Editing a helical minibinder against dephospho-CoA kinase

The target is dephospho-CoA kinase, the enzyme that carries out the last step of coenzyme A synthesis. Its site is a mostly helical surface, with aliphatic and aromatic side chains alongside charged ones.

Target sequence: MRSVAILGPQGAGKSSIAALFEEHRGYQRHGIADAIKHLANLAYRQLGKDETLTVDRYSGLTVITGRELLQDIGAALREVDRKFWLRVWRQDYFEIQRMGYGVVIDDVRLPEEVDYLRMVDPQIFIVRLTADHEVRARRMGGQLIGTKDITELGWTAAEFDLTVDTSDISPEEAYRQITDAMEEVQ

The binder has 70 residues and meets the site with two helices. Starting sequence: MPLSESQLEEIREAILVEAAILVKRIIKYKSSSDPKFKEKRKHDIKRLLLLVDLAKAVVAEEKKLRRRRR

Structure prediction before any mutation:
Amino acid sequence: MRSVAILGPQGAGKSSIAALFEEHRGYQRHGIADAIKHLANLAYRQLGKDETLTVDRYSGLTVITGRELLQDIGAALREVDRKFWLRVWRQDYFEIQRMGYGVVIDDVRLPEEVDYLRMVDPQIFIVRLTADHEVRARRMGGQLIGTKDITELGWTAAEFDLTVDTSDISPEEAYRQITDAMEEVQ
Amino acid sequence: MPLSESQLEEIREAILVEAAILVKRIIKYKSSSDPKFKEKRKHDIKRLLLLVDLAKAVVAEEKKLRRRRR
Repeated sequence: MRSVAILGPQGAGKSSIAALFEEHRGYQRHGIADAIKHLANLAYRQLGKDETLTVDRYSGLTVITGRELLQDIGAALREVDRKFWLRVWRQDYFEIQRMGYGVVIDDVRLPEEVDYLRMVDPQIFIVRLTADHEVRARRMGGQLIGTKDITELGWTAAEFDLTVDTSDISPEEAYRQITDAMEEVQ
Repeated sequence: MPLSESQLEEIREAILVEAAILVKRIIKYKSSSDPKFKEKRKHDIKRLLLLVDLAKAVVAEEKKLRRRRR
């Protein structure tokens, strides 16, 4: 099954459409940020806010909190290798595809991430969603928080396979337009 | 005997491969409340932090070599 990446600003319908791929075609949702989010949840639940872990580090014994754990692992590994979390993502992506599933990705934020997706899977279908600002704000309960259109972040090397304006259509109609286009672009 | 740029790159890659394995294993334990898995998770977290420290040291050495070639 052909995998799909759904790009666009908050409130454009990415999560709703990804859910339709999951529900109707058995696609596996596999986000670029899933591993770091799971690690954050683990640190929060397993260590608690005030719970500590004594760690034998290169510099000697240190005491670390769940908050410090996230800083030391998540940010530090990205500093060492900007693509580290993408390589974690890639391992599961390969396994999912080997099992015969399509993958749907709805958390792409950077042009370099799209470039990486096309390198890993040249057949991936890339969809850009748009919607009027007022429509997006209403869907998100008023205020859009810290959002930027991915195309506004200097996205000049990425080419979309399809653009869908979701302002006046349902998620189901957008899903049908996407799946129709995927079948034409073989 | 000093390591070459290519040897440092291979070491960094090996460290990052192991770090990715540990991340996946740590996340896999998230659905278990069994105390045995909690201890394994703590061990893996501690090892991952050491790998982060080592990876930073390797990157620093690589940068030194690249600056000398400019």

Every structure here is predicted, and every binding outcome is computed rather than measured.

At the start, L16, A19, A20 and V23 on binder helix 1 gather around target F84. On helix 2, L48, V52 and A55 lie against target I73, L77 and V80, respectively. Each round edits the baseline, meaning the best design so far.

Round 1 makes the edit K24R in helix 1, and the predicted interaction gains strength over the starting baseline. The lysine rests on target Q91 and forms a salt bridge with D92. Arginine keeps both contacts, hydrogen-bonds to Q91, and also reaches target V88 and E95. Its broad guanidinium group can serve several polar partners, which probably suits this acidic patch. Binder K28 also picks up salt bridges to target D92 and E95, while binder K30 leaves target H38. K24R is carried forward.

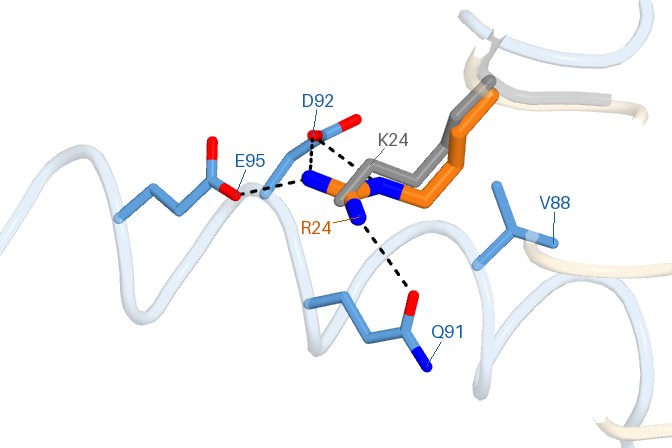
K24R with target V88, Q91, D92 and E95, showing the old side chain in gray, the new one in orange and target residues in blue. Throughout, dashed lines are the polar contacts of just the one model drawn; a bond that most other predictions lack is treated as absent in the text.

In round 2, once R24N and K46L are introduced, the modelled interaction weakens sharply. Asparagine hydrogen-bonds to target Q91 and the V88 backbone, but it is short and neutral, and the salt bridges to D92 and E95 disappear. In helix 2, leucine only grazes target L53 and V55, where K46 packs. The binder shifts as well. Lost charge pairing is a plausible cause, though either edit could contribute. The baseline stays.

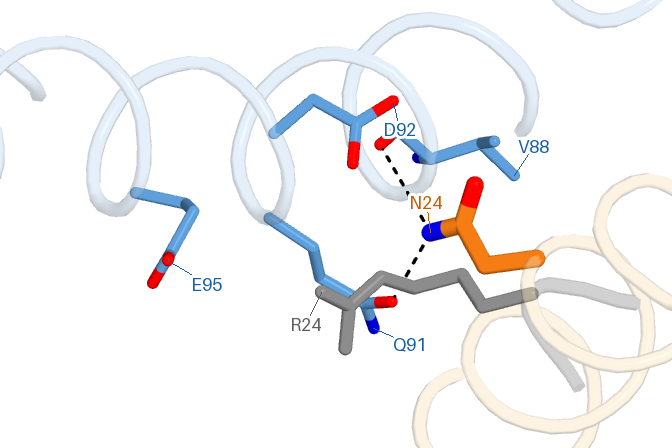
R24N with target V88, Q91, D92 and E95.

Round 3 puts R41A on the binder, and predicted binding is down against the baseline. From helix 2, the arginine lies against target L42 and Q46 and hydrogen-bonds to Q46. Alanine makes no lasting contact, apparently lacking the reach. R41 is kept.

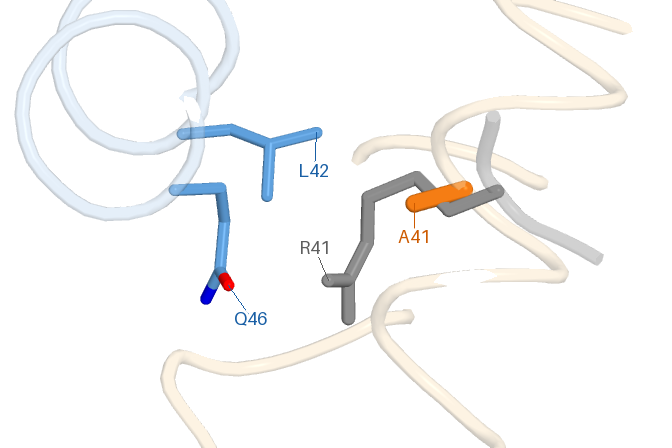
R41A with target L42 and Q46.

Round 4 tries A55V, which the model suggests greatly lowers affinity. The helix 2 alanine sits against target V80, whereas valine has no stable partner and the binder adopts another pose. Both side chains are nonpolar, so the likely trouble is fitting a branched one into space suited to a methyl group. The edit is dropped.

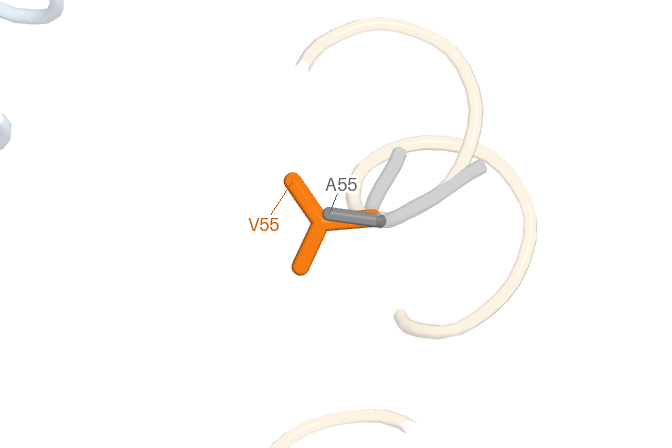
A55V with the binders superimposed and no target residue near enough to draw.

With V23I in round 5, the design likely ranks far below the baseline as a binder. The helix 1 valine nestles among target F84, W85 and V88. Isoleucine is only one carbon larger, yet the variant cannot be placed reliably on the target. This suggests a closely fitted hydrophobic pocket, and V23 stays.

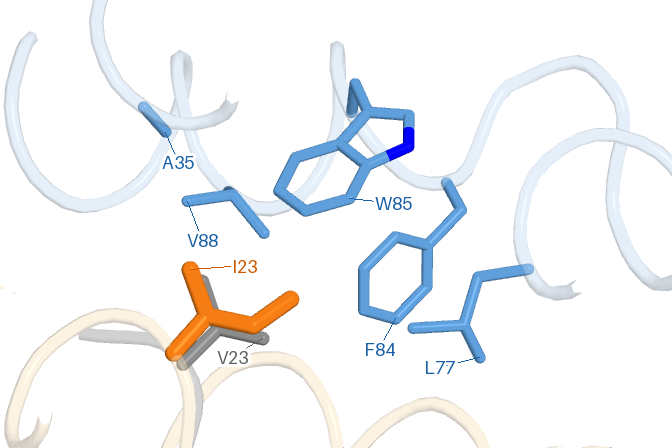
V23I overlaid on the earlier pose, with target A35, L77, F84, W85 and V88.

Following R41Y and D53R in round 6, both in helix 2, computed binding is greatly reduced. In the baseline, R41 contacts target L42 and Q46, while D53 forms a salt bridge with target R57 and a hydrogen bond to the Y58 backbone. The variant has no dependable pose. An arginine facing R57 would replace attraction with repulsion, but that effect cannot be separated from the loss of R41. Neither edit is kept.

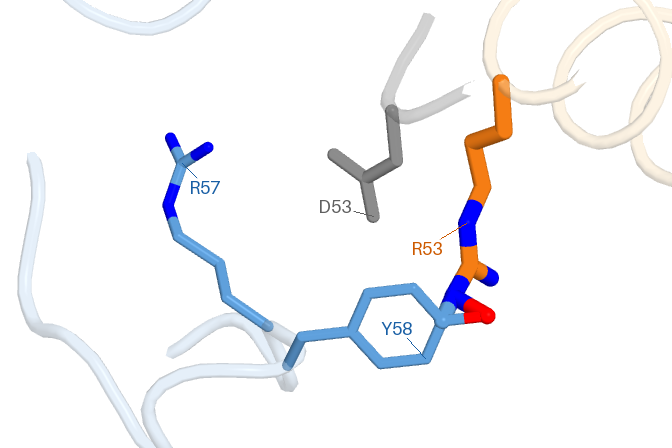
D53R with target R57 and Y58.

Round 7 combines R24K and R41N, and the predicted interaction loses much of its strength against the baseline. The edits remove the arginines that meet target D92 and E95 from helix 1 and target L42 and Q46 from helix 2. The new placement is too uncertain to read contacts from. The starting design docks with K24, so R41N or the combination is the likelier cause of so large a fall. Both arginines stay.

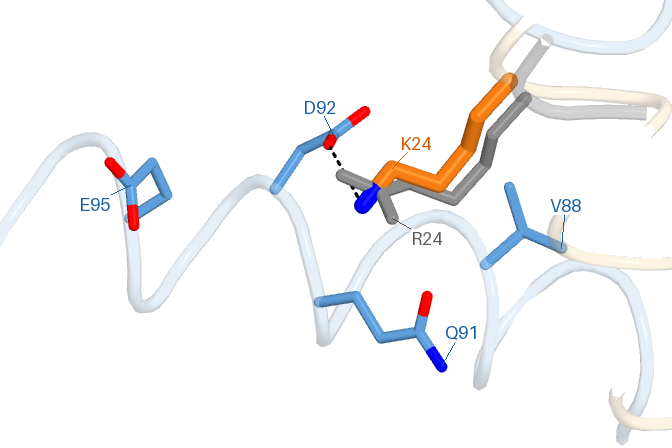
R24K with target V88, Q91, D92 and E95.

Once E13K and K38R are introduced in round 8, the modelled interaction weakens severely, and no reliable arrangement emerges. In the baseline, E13 in helix 1 forms a salt bridge with target R87, while K38 in helix 2 has no regular partner. Placing a positive charge opposite R87 is the more obvious suspect, although it is not tested alone. Both edits are discarded.

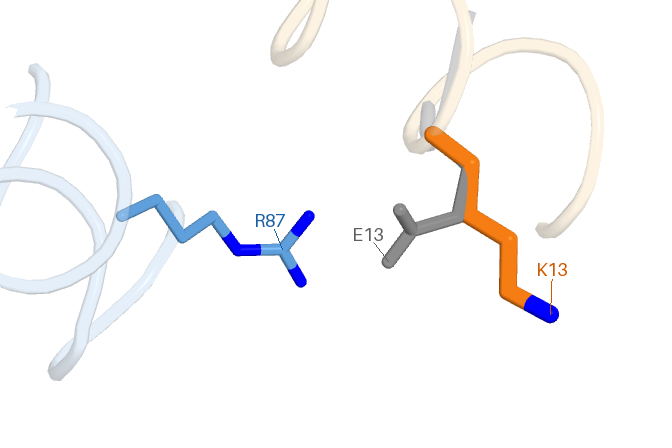
E13K overlaid on the earlier pose, with target R87.

Round 9 puts R12K and V52M on the binder, and predicted binding is up on the baseline. Position 12 in helix 1 touches target V80 with either side chain. At position 52, valine reaches only target L77, while methionine extends to I73, A76 and W85 too. A long, flexible, nonpolar chain plausibly fills this hydrophobic space better, though the pair shares the credit.

The pose shifts, bringing binder A19 onto target L77 and binder V23 and I26 onto target L39. In exchange, binder E13 loses its salt bridge to target R87, binder L16 leaves target F84, and binder R24 leaves target V88. Both edits join K24R in the baseline.

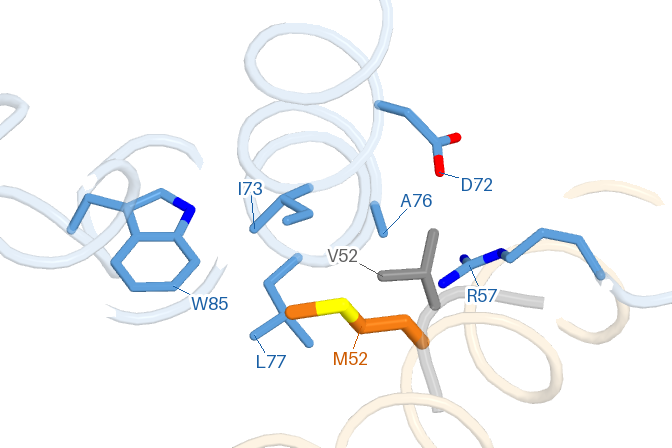
V52M with target R57, D72, I73, A76, L77 and W85.

Round 10 tries I27K in helix 1, which, according to the model, probably lowers affinity. Isoleucine rests on target A35, and lysine instead forms a salt bridge with target D92. Binder V23 and I26 come off target L39, though binder I45 moves onto it. The new charge pair seems not to repay the lost nonpolar packing, and I27 is retained.

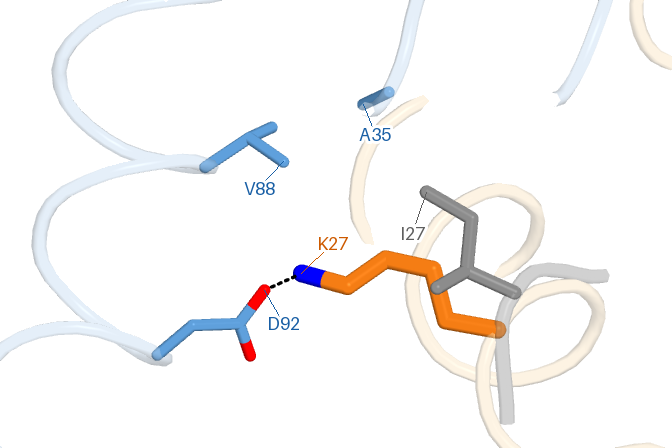
I27K with target A35, V88 and D92.

With K30H in round 11, the binder is expected to rank below the baseline. From the loop between the helices, lysine lies against target H38. Histidine gives this up and only brushes target L42, perhaps because it is shorter and less flexible. K30 stays.

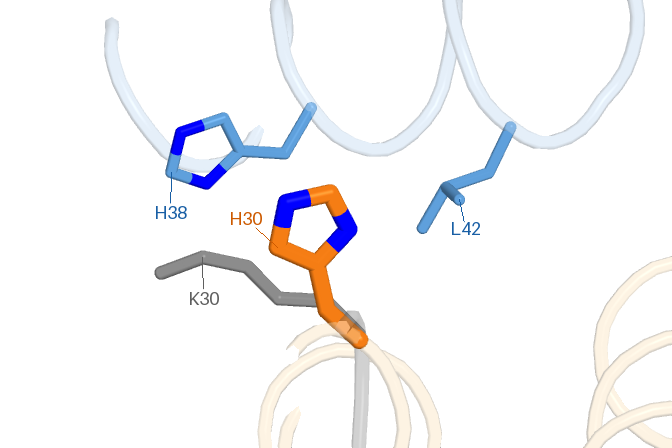
K30H with target H38 and L42.

Following V23I and D53L in round 12, computed binding falls steeply and the binder sits differently. Residue 23 keeps target L39 but trades F84, W85 and V88 for A43 and I73. Leucine at 53 cannot form the salt bridge to target R57, and it loses Y58 too. V23I alone fares badly on the earlier baseline, so the share due to D53L is unclear. Neither is adopted.

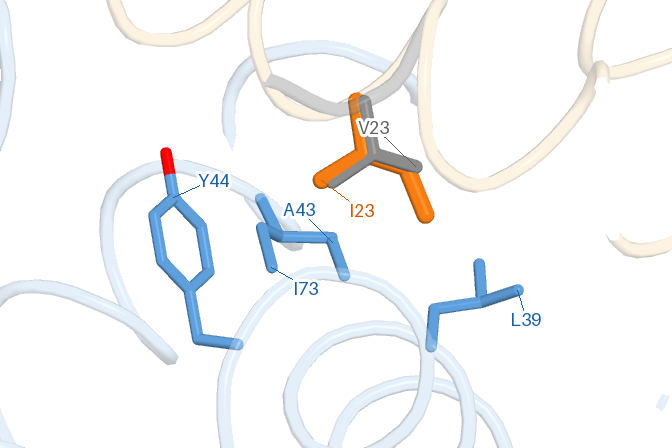
V23I with the binders superimposed, beside target L39, A43, Y44 and I73.

Round 13 makes the edit K12Q, and the predicted interaction loses a great deal of strength against the baseline. Lysine leans on target V80, while glutamine has no persistent contact in what is now a different pose. The lost contact hardly explains so large an effect. Positive charge may matter, since target E79 and D81 flank V80, but no salt bridge from K12 supports this. K12 is kept.

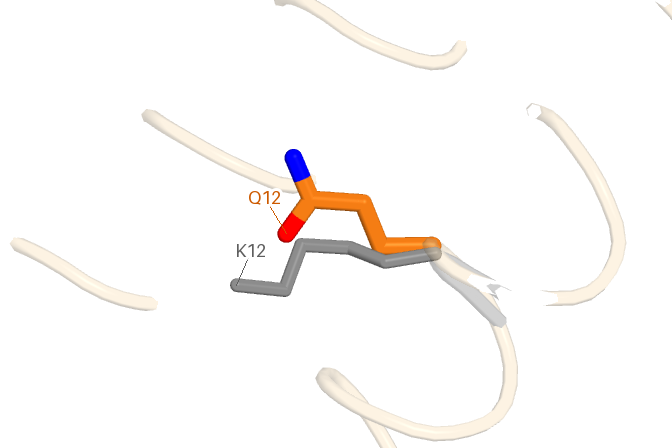
K12Q with the binders superimposed and no target residue within drawing distance.

In round 14, once V23I and L49R are introduced, the modelled interaction weakens drastically, leaving no trustworthy pose. Baseline V23 is surrounded by target L39, F84, W85 and V88, whereas L49 in helix 2 only skims target Y44. Crowding at position 23 again fits the result, with an unknown contribution from the added charge at 49. The baseline is unchanged.

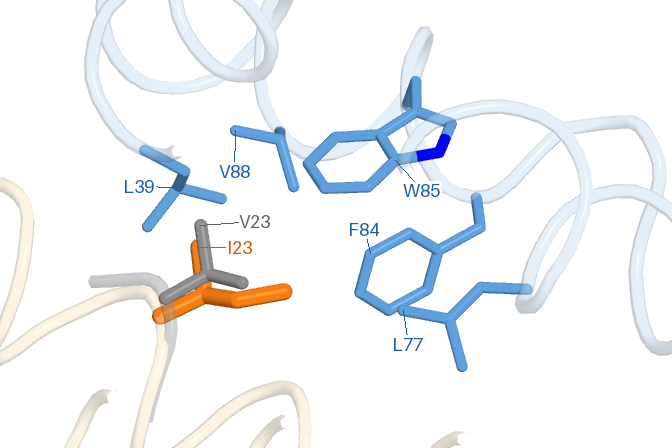
V23I overlaid on the earlier pose, with target L39, L77, F84, W85 and V88.

Round 15 puts K30S and L48V on the binder, and predicted binding is down against the baseline. Serine, like histidine before it, loses target H38 and scarcely reaches L42. Valine at 48 still meets target L39 as leucine does, but binder V23 loses that contact. Binder R24 regains packing on target Q91 and its salt bridge with D92, which apparently does not compensate. Either shortened side chain could be responsible, and both edits are dropped.

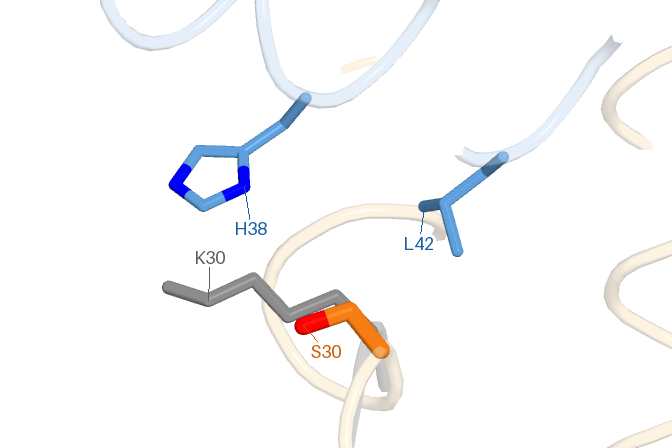
K30S with target H38 and L42.

Round 16 pairs K30T with M52W, which the model suggests greatly lowers affinity. The variant cannot be positioned with confidence. Threonine replaces the lysine that reaches target H38, and a rigid indole replaces the methionine fitted among target I73, A76, L77 and W85. Tryptophan may be too bulky there, though the loop edit could add to the loss. Neither is carried forward.

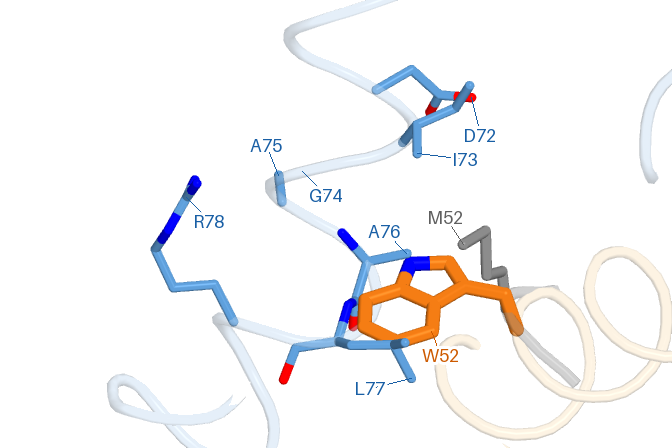
M52W overlaid on the earlier pose, with target D72, I73, A76, L77 and neighbouring residues.

With K12R and D53E in round 17, the design is expected to rank far below the baseline as a binder. It takes another pose, in which residue 12 loses target V80 and residue 53 leaves target R57 and Y58 to lie on F84 and form a salt bridge with R87. Both edits preserve charge, so length and shape probably matter. Earlier baselines accommodate R12, which points tentatively to the longer glutamate, though those designs lack M52. Both edits are set aside.

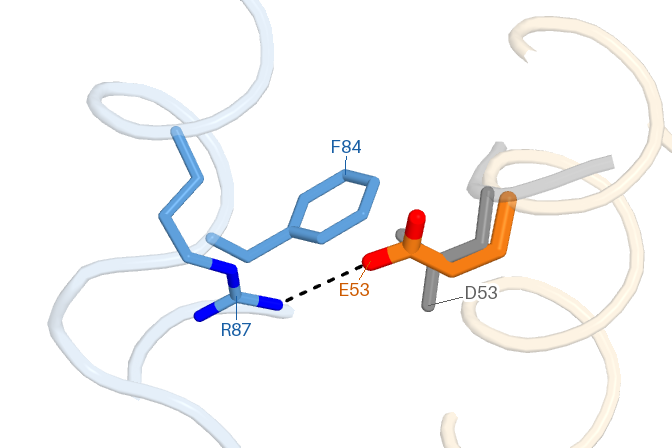
D53E with the binders superimposed, beside target F84 and R87.

The best design overall is the round 9 baseline, carrying R12K, K24R and V52M. It is predicted to bind far better than the start, and its interface is modelled with confidence.

Final sequence: MPLSESQLEEIKEAILVEAAILVRRIIKYKSSSDPKFKEKRKHDIKRLLLLMDLAKAVVAEEKKLRRRRR

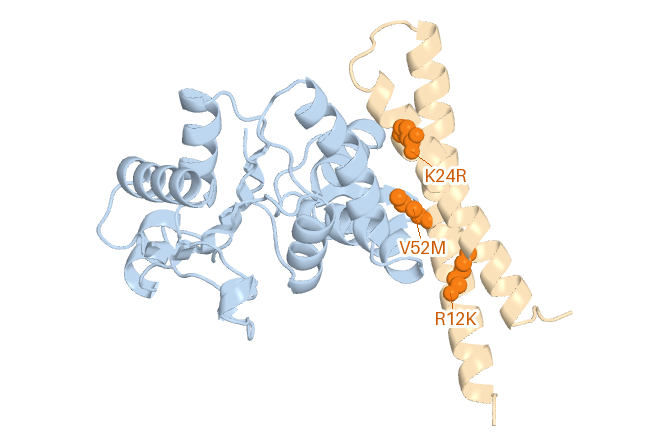
The whole final complex, with the target in pale blue, the binder in pale orange and the side chains changed by R12K, K24R and V52M as orange spheres.

For this target, the predictions favor a closely fitted nonpolar core. Binder A19, A20, V23, I26, I27 and L48 cover target A35, L39, L77, F84, W85 and V88, and a flexible M52 reaches among target I73, A76, L77 and W85. Added bulk is risky: every variant with isoleucine at 23 ranks far lower, as do those with valine at 55 or, alongside a loop edit, tryptophan at 52. Position 27 does better as isoleucine than as lysine, even when the lysine finds a salt bridge.

Around that core, the predictions favor long, positively charged side chains, with K12 at target V80, R24 at target Q91 and its acidic neighbours, K30 at target H38 and R41 at target L42. They also favor a short acid, D53, opposite target R57, although that evidence comes only from paired edits. They argue against shortening or neutralising those lysines and arginines, and against assuming that a side chain of the same charge will preserve the pose.